# Mutating an antibody Fv against the exodeoxyribonuclease 7 small subunit

One helical glutamate stood out in the modelled site: a charged residue sharing a binder tyrosine with four aliphatic neighbours. It belonged to the target, the exodeoxyribonuclease 7 small subunit from Actinomycetes. Every structure and every effect on binding reported here came from computation, not experiment.

Target sequence: MRSTTPINTTPINQLGYEACRDELIEVVRLLEQGGLNLDMSLKLWERGEQLAKRCEEHLDGARQRVADVLSARQVEEA

Starting Fv: VH: QVQLVQSGAEVKKPGASVKVSCKAFGYTNNYYYIHWVRQAPGQGLEWVGWINFSNGETNYAQKFQGRVTMTRDTSISTAYMELSRLRSDDTAVYYCARSLATYSPFSIWGQGTMVTVSS VL: DIQMTQSPSSVSASVGDRVTIACRASESVEIFLNWYQQRPGKAPQLLIYALSTLRSGVPSRFSGSGSGTDFTLTINSLQPEDFATYYCQQIYDDVATFGGGTKLEIK

Predicted starting complex, target first:
Amino acid sequence: MRSTTPINTTPINQLGYEACRDELIEVVRLLEQGGLNLDMSLKLWERGEQLAKRCEEHLDGARQRVADVLSARQVEEA
Amino acid sequence: QVQLVQSGAEVKKPGASVKVSCKAFGYTNNYYYIHWVRQAPGQGLEWVGWINFSNGETNYAQKFQGRVTMTRDTSISTAYMELSRLRSDDTAVYYCARSLATYSPFSIWGQGTMVTVSS
Amino acid sequence: DIQMTQSPSSVSASVGDRVTIACRASESVEIFLNWYQQRPGKAPQLLIYALSTLRSGVPSRFSGSGSGTDFTLTINSLQPEDFATYYCQQIYDDVATFGGGTKLEIK
């Protein structure tokens, strides 16, 4: 019954950092608690991996924006 | 702080329709579900359905299939529930509530909108 | 559809008492069982989710337990602010189903 229902219909690529983090916290809490059947555990684990990757993408983007700002400041100071 | 603020009370005649709004405040993204839950006077909570606020997908309880329509307007952070062909037993407080995913609890609730259906 | 049965429908208790409220699902909902508190004239508020996880800010006198189909909300050392109606909720399938509620009244 639950195995045919998506656990979240929102595509990962549409999630901002805070949304990814908030959902990831919930996924991890559920997996750590235990008591899920194998099918639901696999769905949550897969979603959690995608959320974690998306969080990393957002953090990498933030690092690049900081690097760009610092490079622009160096050019202006030259 | 995130909160949900609903439209004001409505009085309707049987056969009419009602549309209740639920506006999100203090929120910076659209990545959540809005659920609608009703409570008749002196009674318990009854789930009506959800809308995925980001993509507009909906899921309705079978009891309401064919009479309820849930929509949203992302430009004003507002979700709507419209219930048609009203009858006296639709008299209830209608709440909106937010969850992150279908496996998540309803963590934030609106204040409720009283809908009274009387002849 | 999954049916949720709550018992008792009401209970009278005194400040300091220990109260238990039962919730039974017609089929297994695994750990997808939540508890809500509703004070008179107010919207429901999340108390416990995923069977036993307290929402941030909920006092430790509240606890949830059970497995699969049989669930219990326990309030240890009842306080004046705990007099409210409590609802269990399953979210295992893609619909949500609430129990009928348990009204907790001051004795």

Residues were numbered sequentially along each chain, not by an antibody scheme. Binder residues carry a VH or VL label; unlabelled residues are the target's.

The glutamate was Glu23, and its partner VH Tyr103 also lay against Ile7, Val27, Leu30 and Leu44. Other VH residues held the target's N-terminal loop, while VL covered Arg29, Gln33 and the turn leading to Met40.

## Mutant 1: VH Y33F and VL Y92L

What VH Y33F with VL Y92L produced was weaker predicted binding. VH Tyr33 had hydrogen-bonded to Asn8 and Thr9, and VL Tyr92 had rested against Arg2. Phenylalanine lacks the hydroxyl and leucine the ring, but the mutant could not be placed reliably, and neither loss could be singled out.

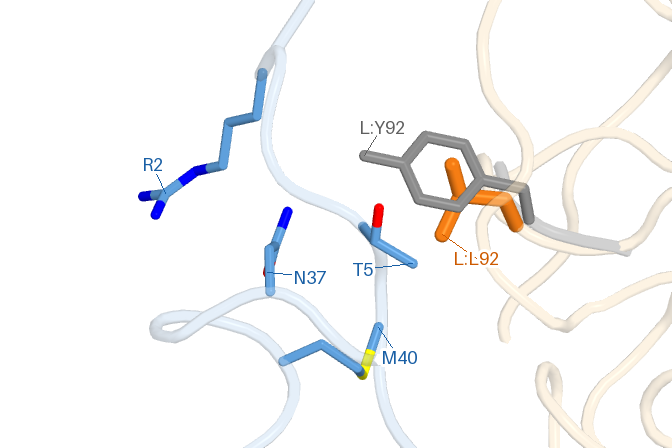
VL Y92L near Arg2, Thr5, Asn37 and Met40, with the old side chain gray, the new one orange and target residues blue. Only one of the repeated predictions is pictured each time, with dashes for its possible hydrogen bonds; the discussion ignores those that don't recur across predictions.

## Mutant 2: VH T102Y

Introducing VH T102Y lowered the binder's predicted affinity. In CDR-H3, VH Thr102 had hydrogen-bonded to the backbone of Pro6 and Ile7. No trustworthy pose emerged with tyrosine, whose ring was perhaps too large for so close an approach to the loop.

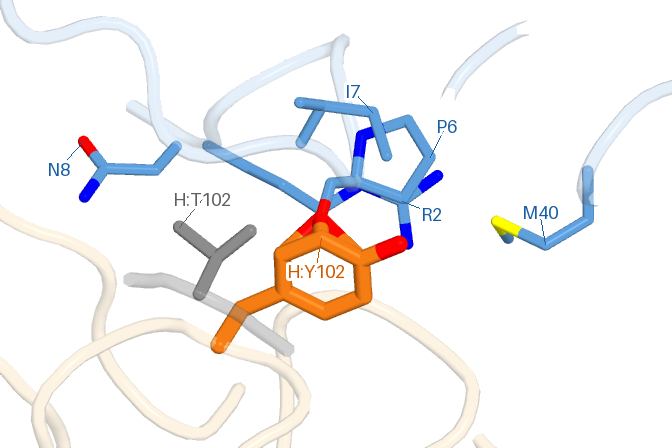
VH T102Y with target Pro6, Ile7 and Asn8.

## Mutant 3: VH E57T

On the matter of VH E57T, computed binding was essentially unaffected, and the incumbent stayed. VH Glu57 in CDR-H2 had packed and hydrogen-bonded with Thr9, whereas threonine made no lasting contact. A backbone bond from VH Thr102 to Ile7 and VL packing against Arg2 and Thr5 also disappeared, suggesting that these contacts contributed little.

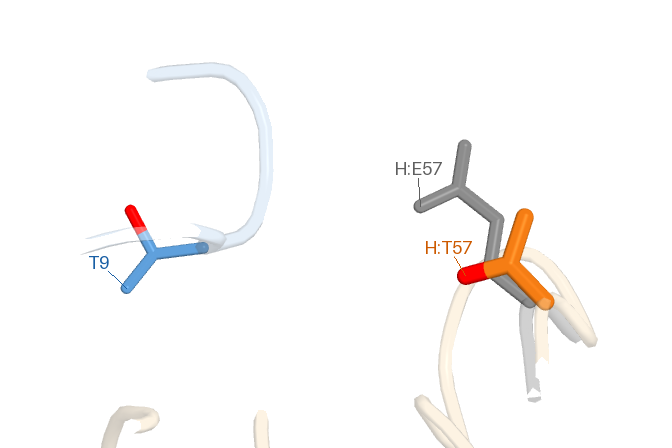
VH E57T with target Thr9.

## Mutant 4: VH T102K and VL S52N

Scored the VH T102K, VL S52N mutant; predicted verdict detrimental. VH Thr102 had bonded to the loop backbone and VL Ser52 to Gln33, but the new contacts were uncertain. Lysine, like tyrosine, may have crowded the loop, although the VL mutation could have shared the cost.

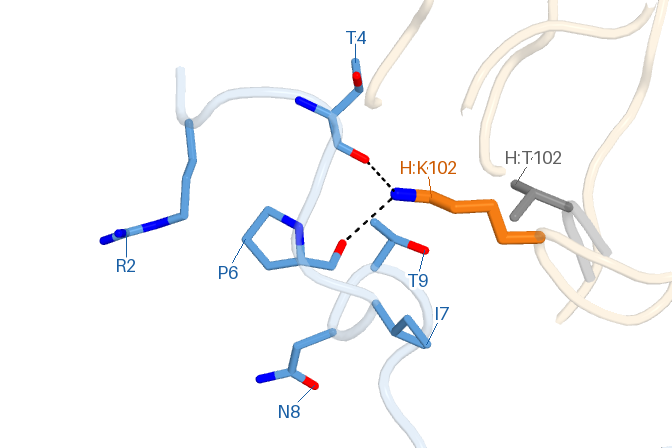
VH T102K with target Pro6, Ile7, Asn8 and Thr9.

## Mutant 5: VH Y31P and VL F32E

Relative to the incumbent, VH Y31P with VL F32E made the modelled interaction weaker. VH Tyr31 had lain against Gln14, Leu15 and Ala19, and VL Phe32 against Leu30, Leu36 and Met40. The mutant's placement was unreliable. Proline could have distorted CDR-H1, and a carboxylate would be a poor partner for that hydrophobic patch.

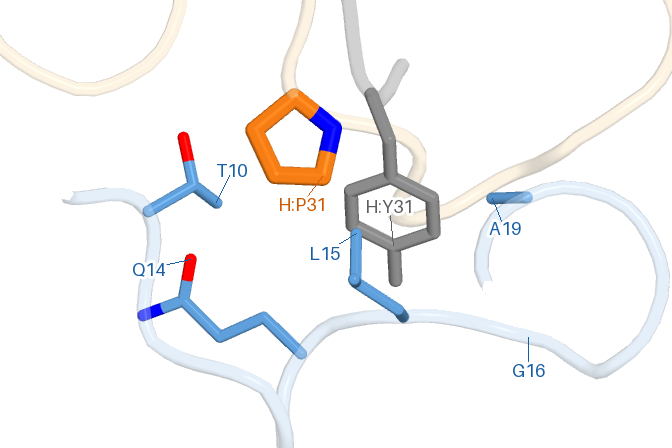
VH Y31P with target Gln14, Leu15 and Ala19.

## Mutant 6: VH N52T and VL D93Q

What VH N52T and VL D93Q produced together was weaker computed binding. VH Asn52 had hydrogen-bonded to Thr9 and Thr10, while VL Asp93 had only grazed Met1 and Arg2. Threonine may have lacked the amide's reach, but there was no dependable structure to check this against.

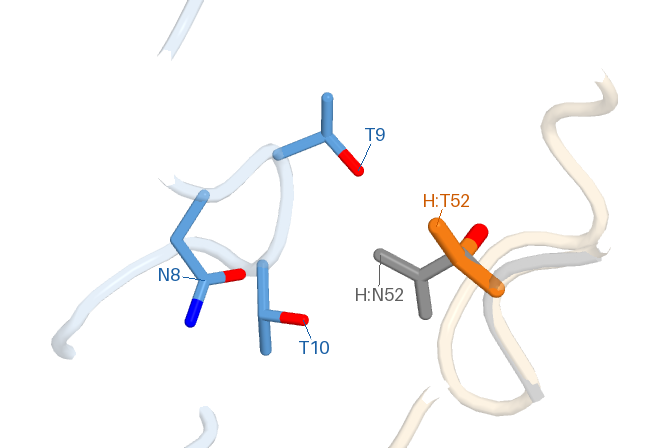
VH N52T, laid onto the earlier design's pose, with target Asn8, Thr9 and Thr10.

## Mutant 7: VH S54R and VL Y92T

Introducing VH S54R and VL Y92T lowered the expected affinity. VH Ser54 had sat at the fringe of Thr10 and Gln14, and VL Tyr92 against Arg2. With the new arrangement unresolved, added bulk in CDR-H2 and lost aromatic surface in CDR-L3 both remained possible causes.

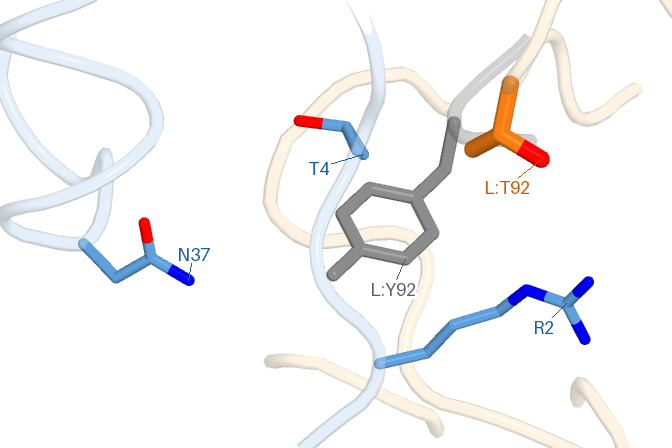
VL Y92T with target Arg2, Thr4 and Asn37.

## Mutant 8: VL L51F and VL D93I

On the matter of VL L51F with VL D93I, predicted binding suffered. VL Leu51 had merely brushed Gln33, and VL Asp93 the target's first two residues. The mutant gave no convincing pose, and such marginal contacts did not explain the result.

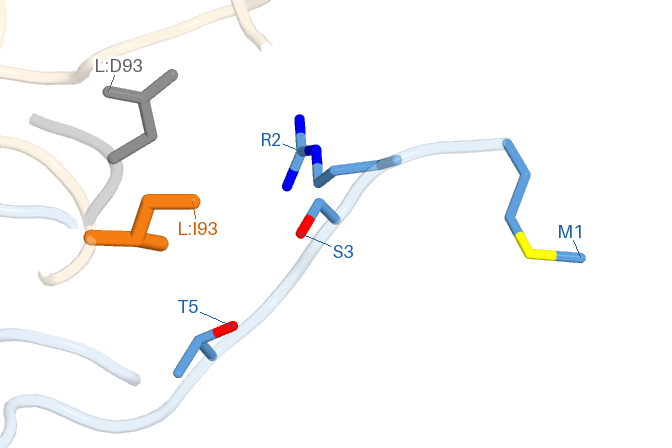
VL D93I with target Met1, Arg2, Ser3 and Thr5.

## Mutant 9: VH Y31S and VH L100A

Scored the VH Y31S, VH L100A mutant; computed verdict detrimental. VH Tyr31 had covered Gln14, Leu15 and Ala19, and VH Leu100 had leaned on Asp22 and Glu23. Both mutations shortened side chains that packed against the target, and the resulting complex could not be modelled with confidence.

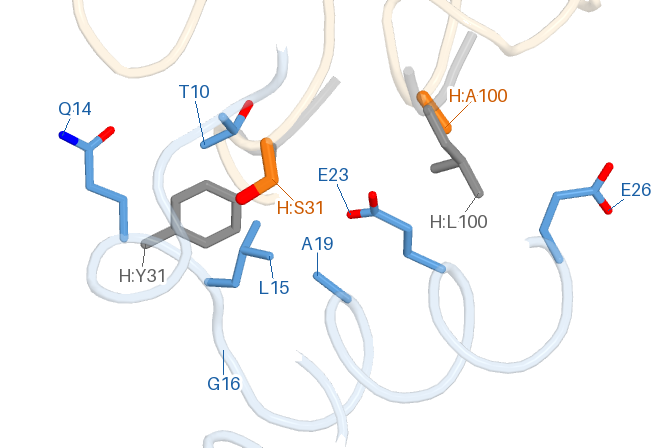
VH Y31S and VH L100A with target Gln14, Leu15, Ala19, Glu23 and Glu26.

## Mutant 10: VH Y31H and VL F32Y

Relative to the incumbent, VH Y31H with VL F32Y weakened the predicted interaction. Both positions stayed aromatic, yet no clear binding mode emerged. A hydroxyl may have been unwelcome where VL Phe32 had met Leu30, Leu36 and Met40, though the histidine's effect could not be separated out.

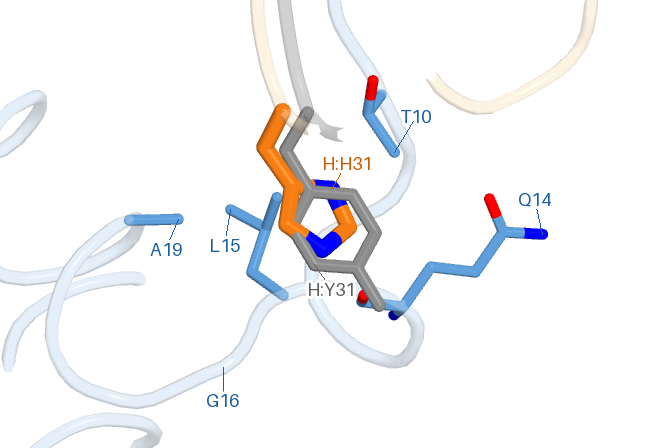
VH Y31H with target Gln14, Leu15 and Ala19.

## Mutant 11: VH Y31S

What VH Y31S produced alone was tighter predicted binding, and this mutant became the incumbent. Serine gave up the tyrosine's packing and its bond to the Gln14 backbone, only skimming Thr10, Leu15 and Ala19. The contacts did not explain the gain. Since mutant 9 differed from this one only by VH L100A, its setback pointed to the missing leucine.

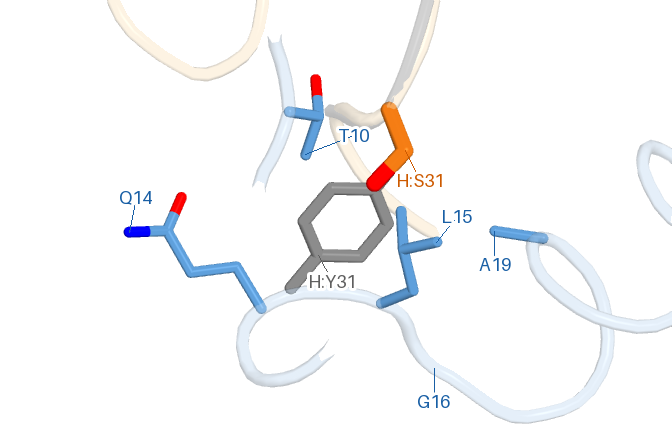
VH Y31S with target Thr10, Gln14, Leu15 and Ala19.

## Mutant 12: VH E57S and VL F32M

Introducing VH E57S and VL F32M lowered the modelled affinity. VH Glu57 by now hardly reached Thr9, and serine did no more. VL Met32 kept Met40 but lost the phenylalanine's contacts with Leu30 and Leu36. That seemed the likelier cause, as a flexible chain covers a patch less broadly than a ring.

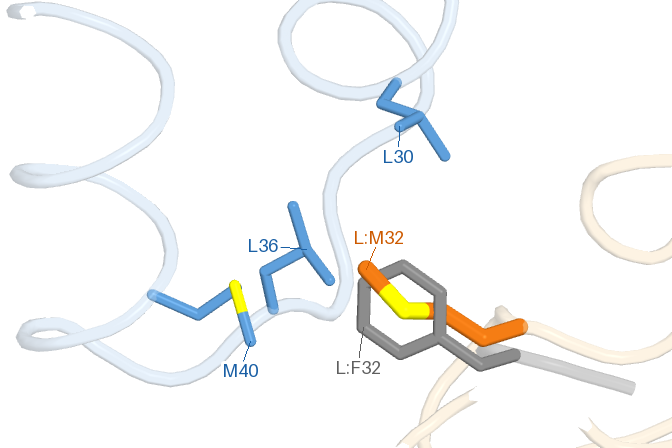
VL F32M with target Leu30, Leu36 and Met40.

## Mutant 13: VH S104L and VL T53N

On the matter of VH S104L with VL T53N, predicted binding improved, and both were carried forward. VH Leu104 packed against Glu26, which serine had scarcely reached. VL Asn53 kept the threonine's hydrogen bond to Gln33 and added packing against Arg29.

Framework residue VL Tyr49 gained packing and a hydrogen bond with Glu26, and VH Tyr33 settled against Thr9. Meanwhile VL Phe32 lost Leu30, and VL Ser52 its bond to Gln33. Fuller coverage of the helix around Glu26 and Arg29 plausibly outweighed those losses, with credit going to the pair.

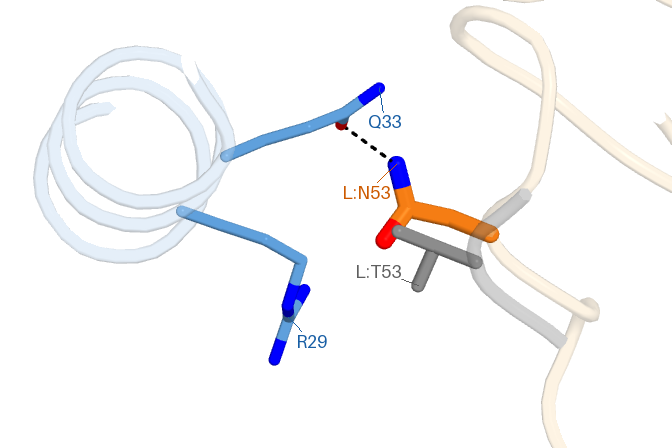
VL T53N with target Arg29 and Gln33.

## Mutant 14: VH E57N and VL E30Q

Scored the VH E57N, VL E30Q mutant; predicted verdict beneficial, making it the incumbent. VH position 57 had no stable contact before or after, and VL Gln30 reproduced the glutamate's packing and hydrogen bonds with Asn37. The contacts thus offered no explanation. Removing two negative charges may have eased repulsion from an acidic target.

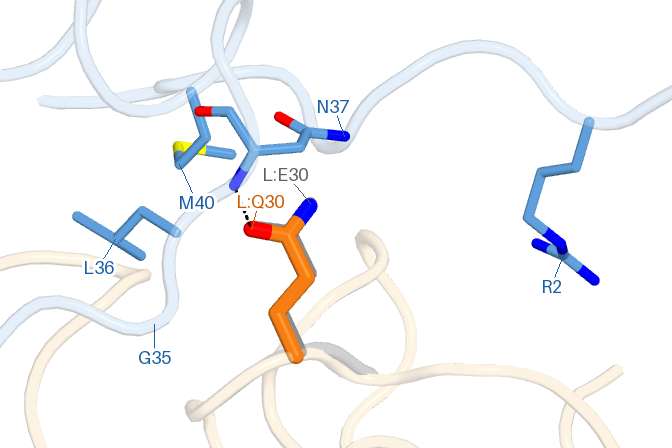
VL E30Q with target Gly35, Leu36 and Asn37.

## Mutant 15: VH N52Q and VL D94G

Relative to the incumbent, VH N52Q with VL D94G left the computed interaction about as strong, and neither was kept. The longer VH amide traded a bond to Thr10 for one to the Thr9 backbone, while VL position 94 stayed peripheral near Pro6. VH Tyr33 lost its bond to the Thr10 backbone, but it and VH Thr102 gained contacts with Asn8. The exchanges apparently cancelled.

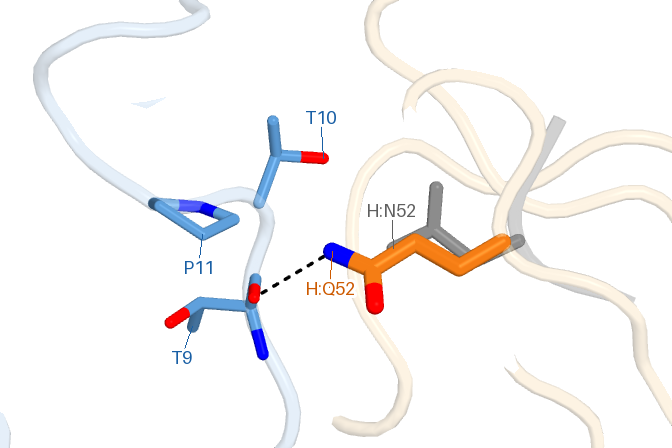
VH N52Q with target Thr9, Thr10 and Pro11.

## Mutant 16: VH S54D and VH L100V

What VH S54D and VH L100V produced was weaker modelled binding. VH Ser54 hydrogen-bonded to Gln14 in the incumbent, whereas aspartate only rested against it. Valine met Glu23 where VH Leu100 had met Asp22. CDR-H3 gained contacts with Asn8 and Thr9, and VH Tyr33 lost its bond to Thr10. The lost bonds, added negative charge or shorter side chain could each have contributed.

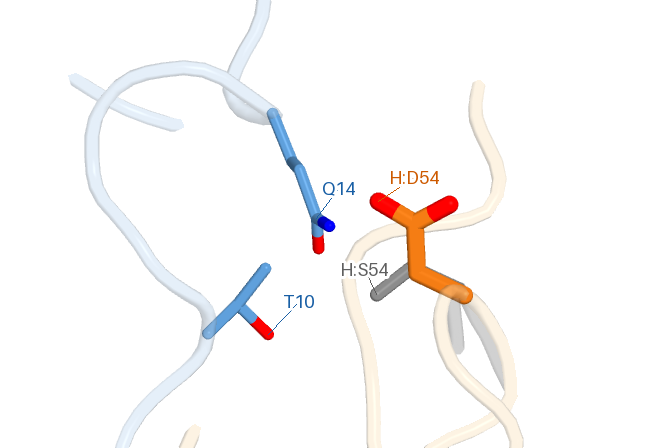
VH S54D with target Thr10 and Gln14.

## Mutant 17: VH Y33L and VH Y103S

Introducing VH Y33L and VH Y103S lowered the predicted affinity sharply. VH Tyr103 had bonded to Glu23 and nestled among Ile7, Val27, Leu30 and Leu44; serine only grazed Pro6 and Leu30. VH Tyr33 had packed against Thr9 and bonded to the backbone of Asn8 and Thr10; leucine just brushed Asn8. VH Thr102 also lost its bond to the Asn8 backbone. Two anchors seemed to have gone at once, in unknown shares.

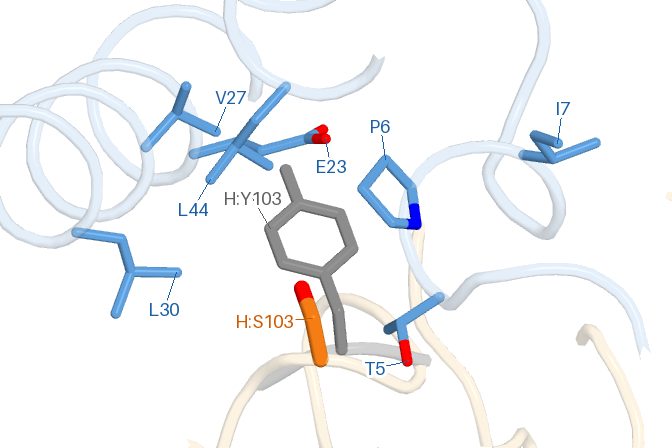
VH Y103S with target Ile7, Glu23, Val27, Leu30 and Leu44.

## Mutant 18: VH L104H

On the matter of VH L104H, computed binding suffered. Histidine still lay against Glu26, but VL Tyr49 lost its hydrogen bond to that residue, and VH Tyr33 its bond to the Thr10 backbone. New CDR-H3 contacts with Asn8 and Thr9 did not compensate. Leucine may have supported Glu26 without disturbing its polar partner, as an imidazole could.

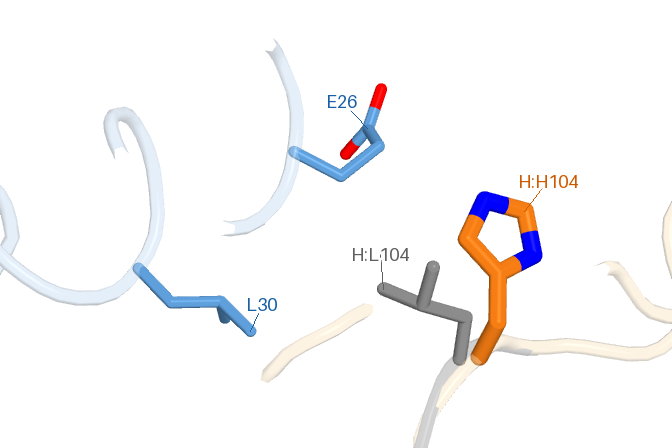
VH L104H with target Glu26 and Leu30.

## The best design

Mutant 14 finished on top, carrying VH Y31S, E57N and S104L with VL E30Q and T53N. It was predicted to bind far better than the starting Fv, through an interface modelled with moderate confidence.

Final Fv: VH: QVQLVQSGAEVKKPGASVKVSCKAFGYTNNSYYIHWVRQAPGQGLEWVGWINFSNGNTNYAQKFQGRVTMTRDTSISTAYMELSRLRSDDTAVYYCARSLATYLPFSIWGQGTMVTVSS VL: DIQMTQSPSSVSASVGDRVTIACRASESVQIFLNWYQQRPGKAPQLLIYALSNLRSGVPSRFSGSGSGTDFTLTINSLQPEDFATYYCQQIYDDVATFGGGTKLEIK

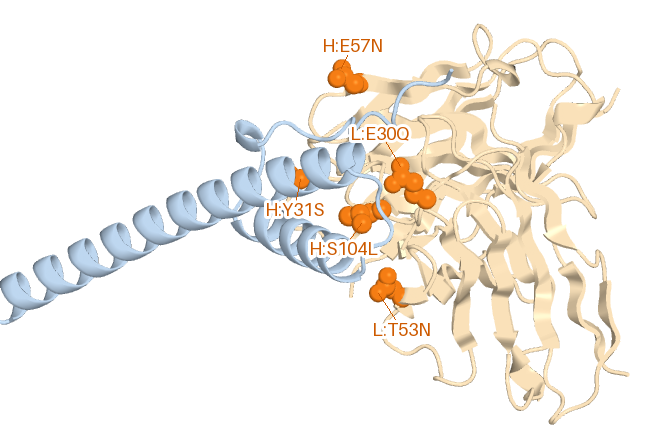
The whole final complex, with the target pale blue, the binder pale orange and side chains that differ from the start as orange spheres.

## What this target wants from a binder

At the helices, the predictions favored a tyrosine at VH 103, its ring among aliphatic residues and its hydroxyl available to Glu23, flanked by leucines at VH 100 and 104 against Asp22 and Glu26. VL Tyr49 and VL Asn53 supplied polar partners for Glu26, Arg29 and Gln33. Around the turn, the favored design placed VL Phe32 on Leu36 and Met40, VL Ile31 on Gly35 and Leu36, and a neutral amide at VL 30 on Asn37.

Toward the N-terminus, the predictions favored hydrogen-bonding side chains: VH Tyr33, VH Asn52 and a compact VH Thr102 along Asn8 to Thr10, with VH Ser54 at Gln14. Serine was preferred to tyrosine at VH 31, and VH 57 needed no steady contact.

The predictions argued against bulk at VH 102, histidine at VH 104 and a shortened VH 100. More tentatively, since the evidence came from paired mutations, they disfavored replacing VL Phe32 or carrying extra negative charge. Above all, they disfavored giving up VH Tyr33 and VH Tyr103 together.